The target is a cupin domain protein: MPFKNLDDIEEIDILPKIKVKFIHSKNMTLAYWNIQTGATFPNHSHPHEQVATMLEGEFEFKVGDEKRIMKEGDVAIVPPNVTHSGIALTDCNIIDVFFPTREDYVKLTGKNKKKN

The starting binder is a helical minibinder of 93 residues: NEKEELKRKFAQAQKEATGDALFQFIFFLISQNLTPKEKAILKKVKEVFEAFSQMDDGINEEGGTGADKAEEARLLKEVLALMKQLVTSLLNR

Folding the sequences together gives this model.
């Protein structure tokens, strides 16, 4: 089914202040984050390239040694294996695009795939 | 098998004991088929981890003062104990 609506996608509670909806294609993962003020993302890395777009709010984002307060319309490109972290200064909506598909996240949205 | 994968992932998280390693293990736990009691334990894991992560402040490499480091260590110990409780429940069923 090539057509989806975000209203039909299950929102997953990752942490108390962090919720997400995932869409997985063959080659990419999209994450639609809904983040409450004060939420933190610990330093981490992954082999996937990540492009983060701020849709709403202010998010202090550190990518490698560079730090910036990202606001609506700002985009951050995280190269593969670069450590990054962040903190929401307000309530935020952020879209992340990952290439290739985050197989580790597929299980979060496909936890019913083992039925039958 | 799934029980061996669970043991391996938890052992790795315990050994590394970093924010990243614990965060990744929480993702793994969320993907498991949990009973209502296990979901309640996971909720506590998430709450303690969020407090731990705030002490570690992802913007700074070292974290805070000496008092903050003691609280961070206490929170780390607590989150690992809760994770062990949850893992034990999963392994026994």
């Amino acid at each position: 089914m090539p057509f989806k609506n975000l209203d039909d996608i299950e929102e997953i509670d990752i942490l108390p202040k962090i919720k997400v909806k995932f869409i997985h294609s063959k080659n990419m993962t999209l994450a639609y984050w809904n983040i409450q003020t004060g939420a933190t993302f610990p330093n981490h890395s992954h082999p996937h390239e990540q492009v983060a777009t701020m849709l709403e709010g202010e998010f202090e984002f550190k990518v490698g040694d560079e730090k910036r307060i990202m606001k609506e319309g700002d985009v951050a490109i995280v190269p593969p294996n670069v450590t990054h972290s962040g903190i929401a200064l307000t309530d935020c909506n952020i879209i992340d695009v990952f290439f290739p598909t985050r197989e580790d996240y597929v299980k979060l949205t496909g936890k019913n795939k083992k039925k039958n | 098998n799934e029980k061996e994968e669970l043991k391996r992932k938890f052992a790795q998280a315990q050994k590394e004991a970093t924010g990243d390693a614990l965060f990744q293990f929480i993702f793994f736990l969320i993907s498991q088929n949990l009973t209502p009691k296990e979901k309640a334990i996971l909720k506590k894991v998430k709450e303690v981890f969020e407090a731990f992560s705030q002490m570690d402040d992802g913007i700074n490499e070292e974290g805070g003062t000496g008092a903050d480091k003691a609280e961070e260590a206490r929170l780390l110990k607590e989150v690992l104990a809760l994770m062990k409780q949850l893992v034990t429940s999963l392994l026994n069923r």

The site spans three stretches of the target: Ile12 to Pro16, Thr40 to Ser45, and a helical patch including Tyr105, Lys107 and Leu108. The binder meets it mainly with helices 2 and 3. All structures and binding changes here are computed for each variant, not measured. Substitutions are always in the binder, and each design is compared with the baseline, the best design so far.

Q: How does F49M/G58T rate as a change to binding?

A: Neutral, the prediction suggests. On binder helix 3, Phe49 rests against target Leu15 and Pro42, while methionine reaches only Leu15. Binder loop position 58 has no steady contact either way. New contacts elsewhere, including binder Ile30 with target Ile12, may compensate, although binder Ser31 leaves target Lys107. The baseline stays.

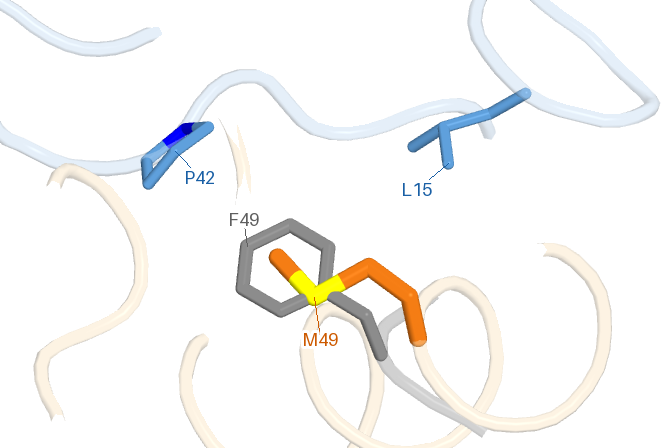
F49M beside target Leu15 and Pro42, with the old side chain gray, the new one orange and target residues blue. Only one of the repeated predictions is pictured each time, with dashes for its possible hydrogen bonds; only those that persist from model to model count as bonds in the text.

Q: Is binding lost with F23H?

A: Yes, predicted binding declines sharply. Phe23, on binder helix 2, lies against target Ile14, Leu15 and Pro42. With histidine, the binder cannot be placed reliably. A smaller, more polar ring probably suits these nonpolar neighbors poorly.

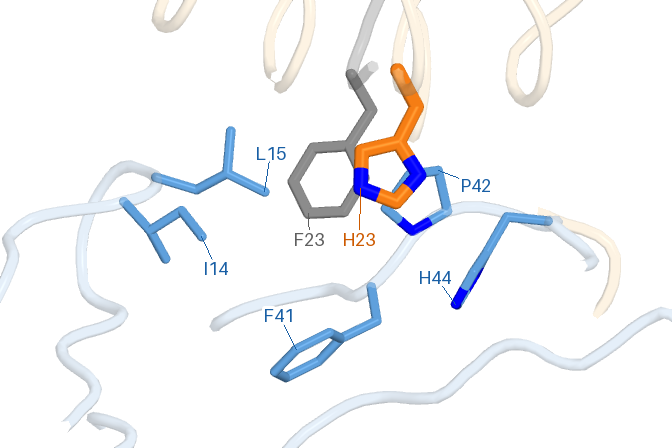
F23H among target Ile14, Leu15, Phe41, Pro42 and His44.

Q: Which tag fits K46Y: better, worse or tie?

A: Worse, by a large predicted margin. Lys46, on binder helix 3, hydrogen-bonds to the backbone of target Asp13 and lies along Ile14, Leu15 and Pro16. The tyrosine design has no dependable bound arrangement. A rigid ring presumably cannot copy lysine's flexible stem and charged tip.

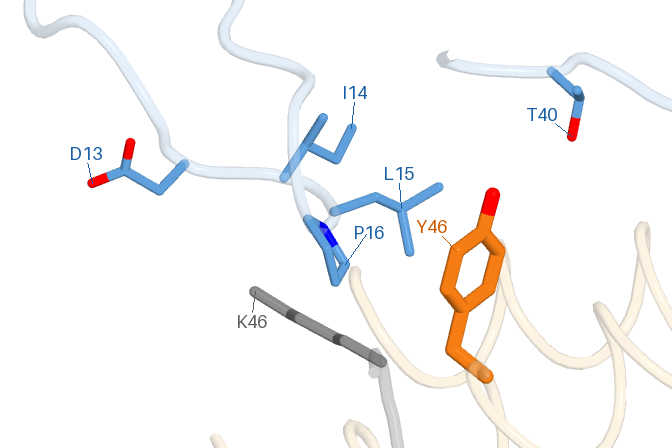
K46Y near target Asp13 through Pro16 and Thr40.

Q: After K46L, does the binder hold the target more or less avidly?

A: Far less avidly, as modelled. Leucine is nonpolar like the stem of binder Lys46, but it is shorter and its side chain cannot hydrogen-bond to target Asp13. That may explain why no convincing complex emerges.

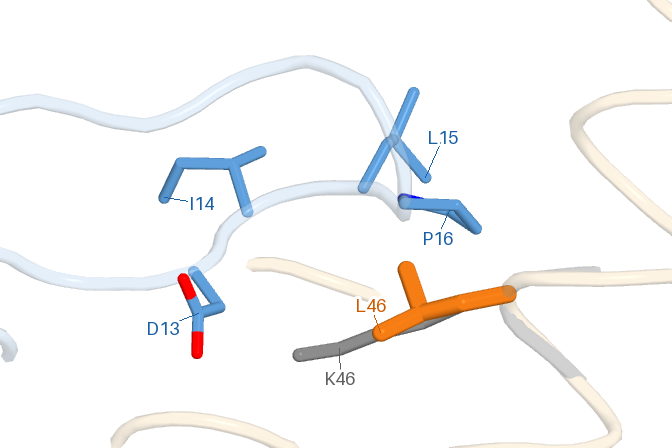
K46L laid onto the baseline's pose, beside target Asp13 through Pro16.

Q: How does F23G rate as a change to binding?

A: Harmful, according to the prediction. Glycine removes the binder ring that covers target Ile14, Leu15 and Pro42, and may also loosen the helix. The binder's placement becomes uncertain, so contacts cannot explain why the penalty is milder than with histidine.

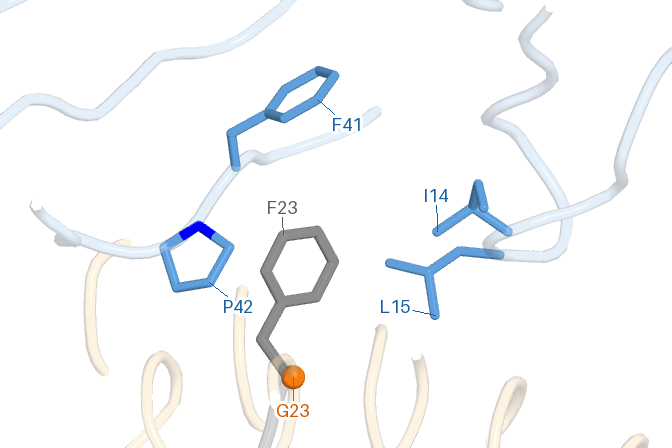
F23G laid onto the baseline's pose, beside target Ile14, Leu15, Phe41 and Pro42.

Q: Is binding lost with E5D/E61K?

A: No, it is predicted to be preserved. Glu5, on binder helix 1, forms a salt bridge with target Lys107 that the shorter aspartate gives up. Binder loop position 61 has no lasting contact with either charge. The bridge seems dispensable, and the baseline stays.

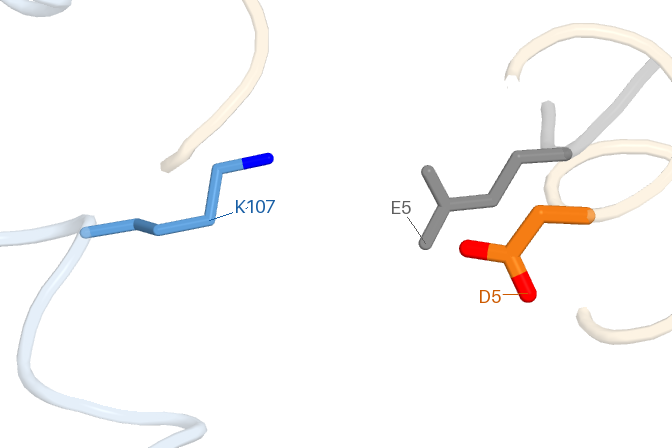
E5D near target Lys107.

Q: Which tag fits K46I: better, worse or tie?

A: Worse, with a steep computed drop and no trustworthy placement. Branched isoleucine, like leucine, lacks the amino group that reaches the backbone of target Asp13. Hydrophobicity alone appears insufficient at binder position 46.

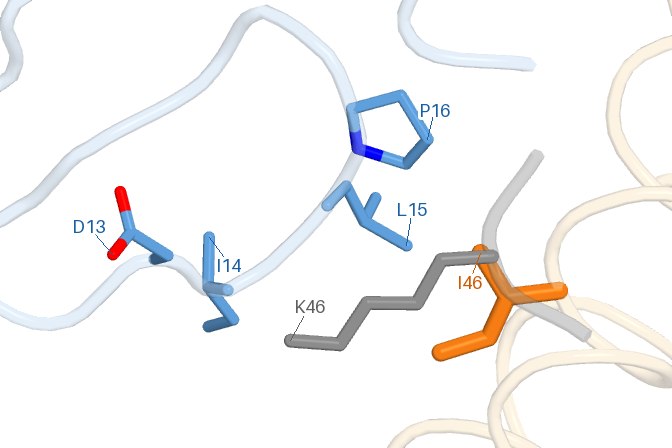
K46I beside target Asp13, Ile14, Leu15 and Pro16.

Q: After F49R, does the binder hold the target more or less avidly?

A: Much less avidly, the prediction says. Arginine puts a charge where binder Phe49 meets target Leu15 and Pro42, and the complex is no longer well defined. Burying that charge against nonpolar side chains is probably costly.

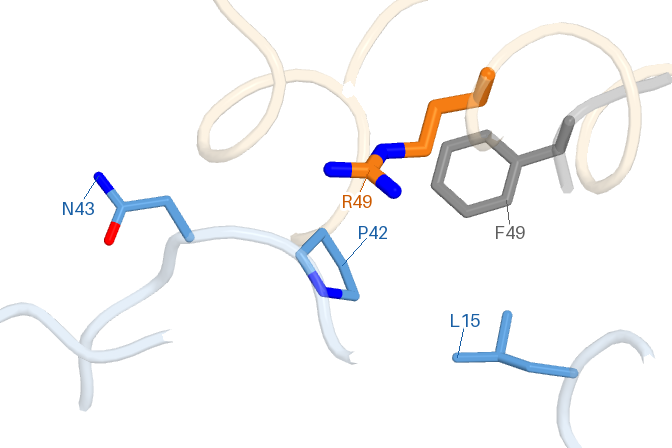
F49R near target Leu15, Pro42 and Asn43.

Q: How does G19V rate as a change to binding?

A: Beneficial, as computed. Gly19, on binder helix 2, only grazes target Pro42, whereas valine settles against it, plausibly filling a gap. Hydrogen bonds also appear from binder Asp20 to the target Ser45 backbone and from binder Gln54 to target Thr40. G19V joins the baseline.

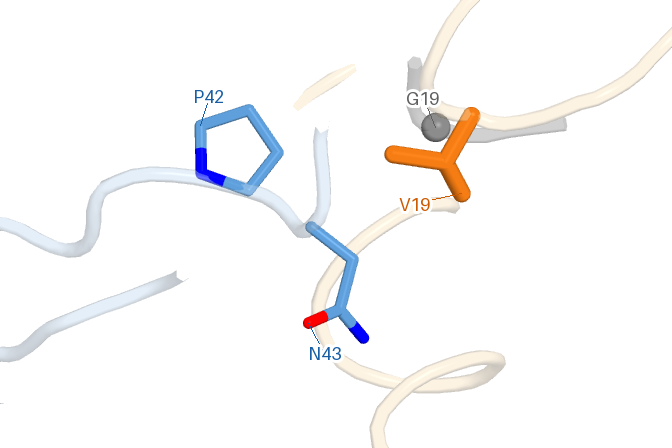
G19V beside target Pro42 and Asn43.

Q: Is binding lost with Q24H/E50V?

A: No, a gain is predicted. On binder helix 2, Gln24 just brushes target Ser45, while histidine hydrogen-bonds to its backbone. On binder helix 3, Glu50 touches target Pro16 and hydrogen-bonds to Thr40. Valine keeps the proline contact and trades the bond for packing against target Leu15. Either substitution could supply the gain, and both enter the baseline.

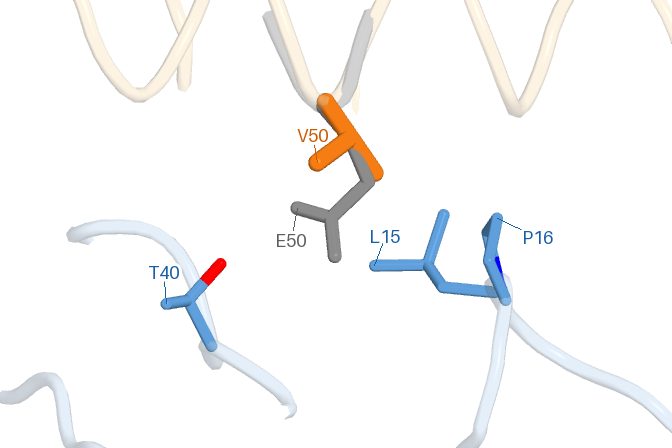
E50V beside target Leu15, Pro16 and Thr40.

Q: Which tag fits D20N/Q32K: better, worse or tie?

A: Worse, in the prediction. Binder Asn20 keeps aspartate's contacts with target His44 and Ser45 but lacks its charge. In a binder loop, Lys32 loses the backbone hydrogen bond that Gln32 makes to target Lys111. Binder Phe23 and Val50 also leave target Leu15, while contacts form with target Thr83 and Thr40. Neither substitution can be blamed alone, and neither is kept.

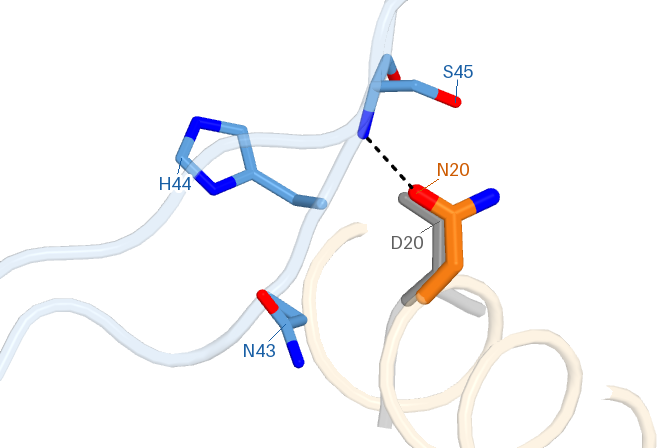
D20N beside target Asn43, His44 and Ser45.

Q: After I59S, does the binder hold the target more or less avidly?

A: Apparently neither, as modelled binding looks unchanged. Ile59, in a binder loop, merely skims target Gly86, and serine makes no steady contact. There seems little to lose here, and the baseline stays.

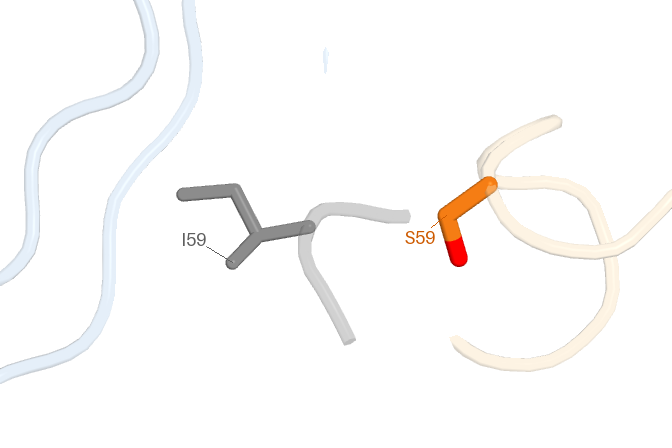
I59S with the old binder laid onto the new pose, and no target residue close enough to draw.

Q: How does F49M alone rate as a change to binding?

A: Harmful, by the computed comparison. Where binder Phe49 spans target Leu15 and Pro42, methionine now holds only Pro42, and binder Val50 also loses target Leu15. The earlier tie includes G58T and a different baseline, so tolerance of methionine may depend on its surroundings.

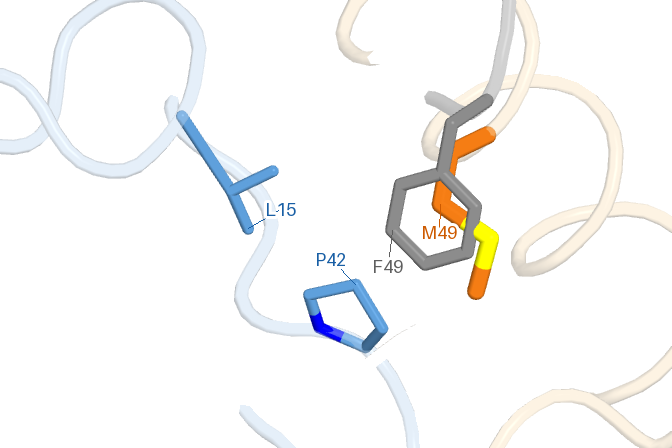
F49M beside target Leu15 and Pro42.

Q: Is binding lost with P36K/I59V?

A: No, it is expected to hold about level. Position 36, on binder helix 3, has no stable target contact before or after, and binder Val59 gives up only a faint touch on target Gly86. Neither substitution is carried forward.

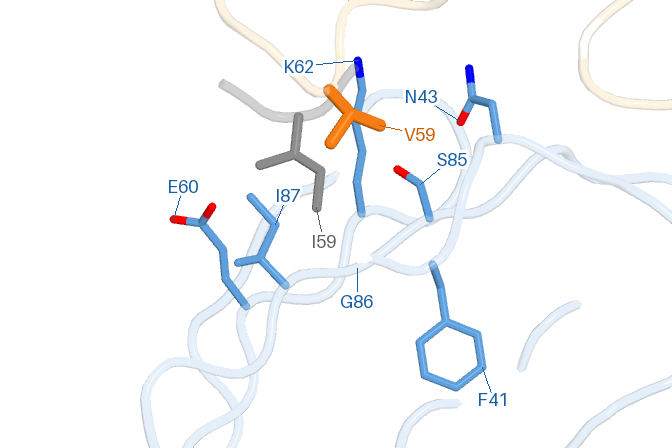
I59V with target residues including Phe41, Asn43, Ser85 and Gly86.

Q: Which tag fits F27I: better, worse or tie?

A: Better, by a large predicted margin. On binder helix 2, both Phe27 and Ile27 nestle against target Ile14, Tyr105 and Leu108. The differences lie elsewhere: relative to the baseline, binder Phe23 gains packing with target Ile14 and Phe41, and binder Gln54 with target Thr40. The smaller side chain may let the binder sit more snugly. F27I joins the baseline.

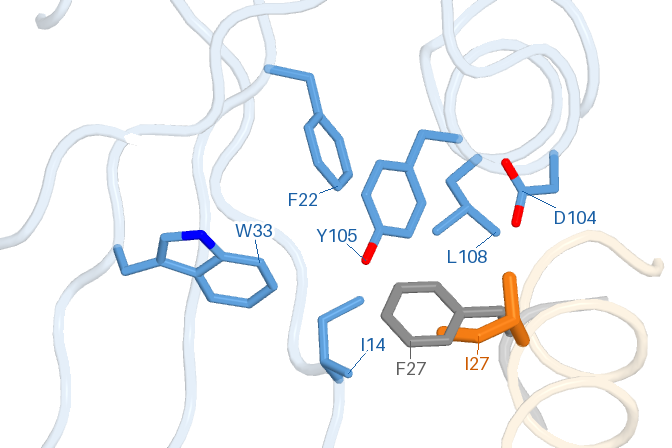
F27I among target Ile14, Phe22, Trp33, Asp104, Tyr105 and Leu108.

Q: After D57N/Q85E, does the binder hold the target more or less avidly?

A: Neither, the prediction suggests. In a binder loop, Asp57 scarcely reaches target Asn43, while asparagine hydrogen-bonds to it. Position 85, on binder helix 4, has no steady contact in either form. The added bond may only replace bonds to water, and the baseline stays.

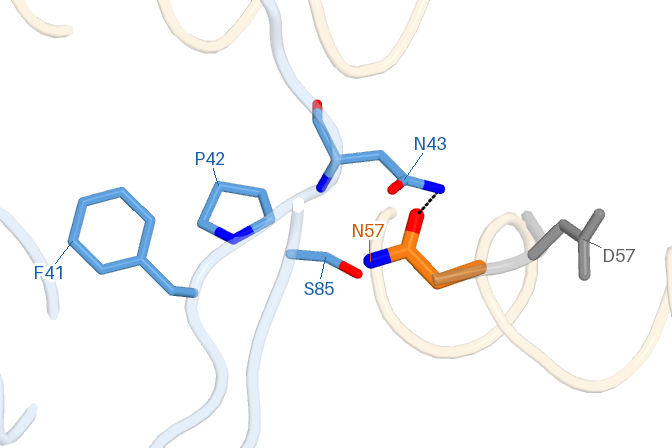
D57N near target Phe41, Pro42, Asn43 and Ser85.

Q: How does D20K rate as a change to binding?

A: Very harmful, as modelled. Binder Asp20 lies against target His44 and hydrogen-bonds to the Ser45 backbone, whereas lysine only grazes that serine. The binder shifts: its Ser53 gains target Pro42, but its Val19 loses target Asn43 and its Phe23 loses target Phe41 and Pro42. Together with D20N/Q32K, this suggests a preference for a short, negative side chain here.

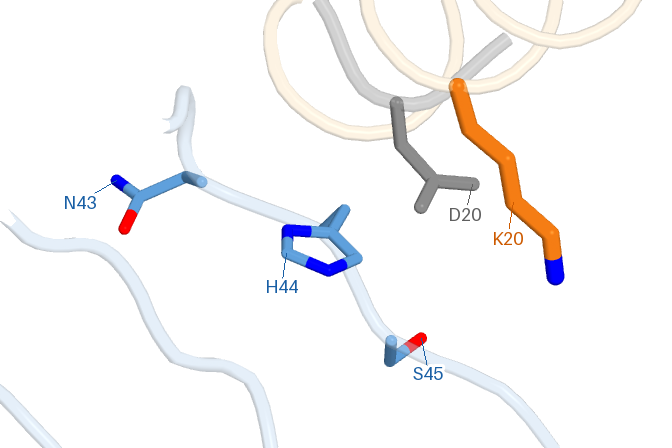
D20K beside target Asn43, His44 and Ser45.

Q: Is binding lost with F49I?

A: Yes, predicted binding declines. Binder Phe49 covers target Leu15 and Pro42, but isoleucine hardly reaches even Leu15. Binder Ser53 picks up target Pro42 as binder Phe23 loses it, and binder Gln54 stops packing against target Thr40. The exchange that helps at binder position 27 seems to sacrifice useful reach here.

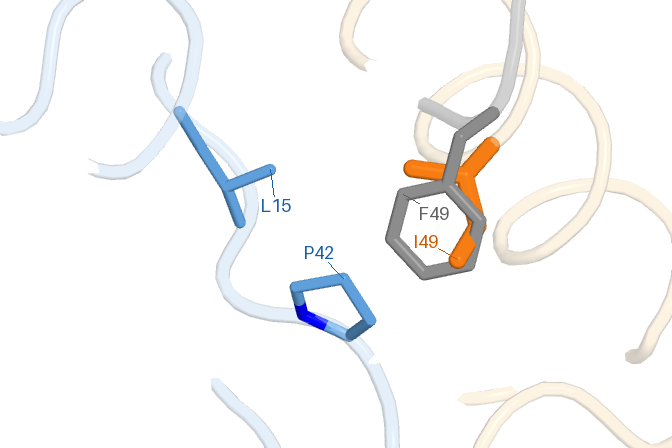
F49I beside target Leu15 and Pro42.

The best design overall carries G19V/Q24H/F27I/E50V, has a confidently modelled interface, and is predicted to bind far better than the start: NEKEELKRKFAQAQKEATVDALFHFIIFLISQNLTPKEKAILKKVKEVFVAFSQMDDGINEEGGTGADKAEEARLLKEVLALMKQLVTSLLNR

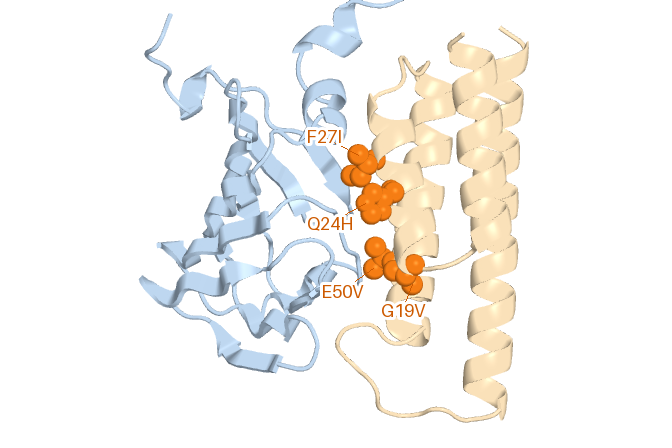
The final complex, with the target pale blue, the binder pale orange and side chains that differ from the start as orange spheres.

The predictions favor a closely fitted nonpolar surface over target Ile14, Leu15, Pro16 and Pro42, extending to Tyr105 and Leu108. On the binder, that means phenylalanine at 23 and 49, valine at 19, and isoleucine rather than phenylalanine at 27. They also favor binder Lys46 and Asp20, which hydrogen-bond to the target backbone at Asp13 and Ile14, and at Ser45, respectively. Binder His24 and Val50 are favored as a pair, their separate contributions unknown.

The predictions argue against polar or smaller replacements for binder Phe23 and Phe49, aromatic or branched replacements for its Lys46, and a positive charge at its position 20. The substitutions tried at peripheral binder positions such as 5, 36, 57, 59, 61 and 85 leave predicted binding about the same, so side-chain size and chemistry at the center of the interface deserve attention first.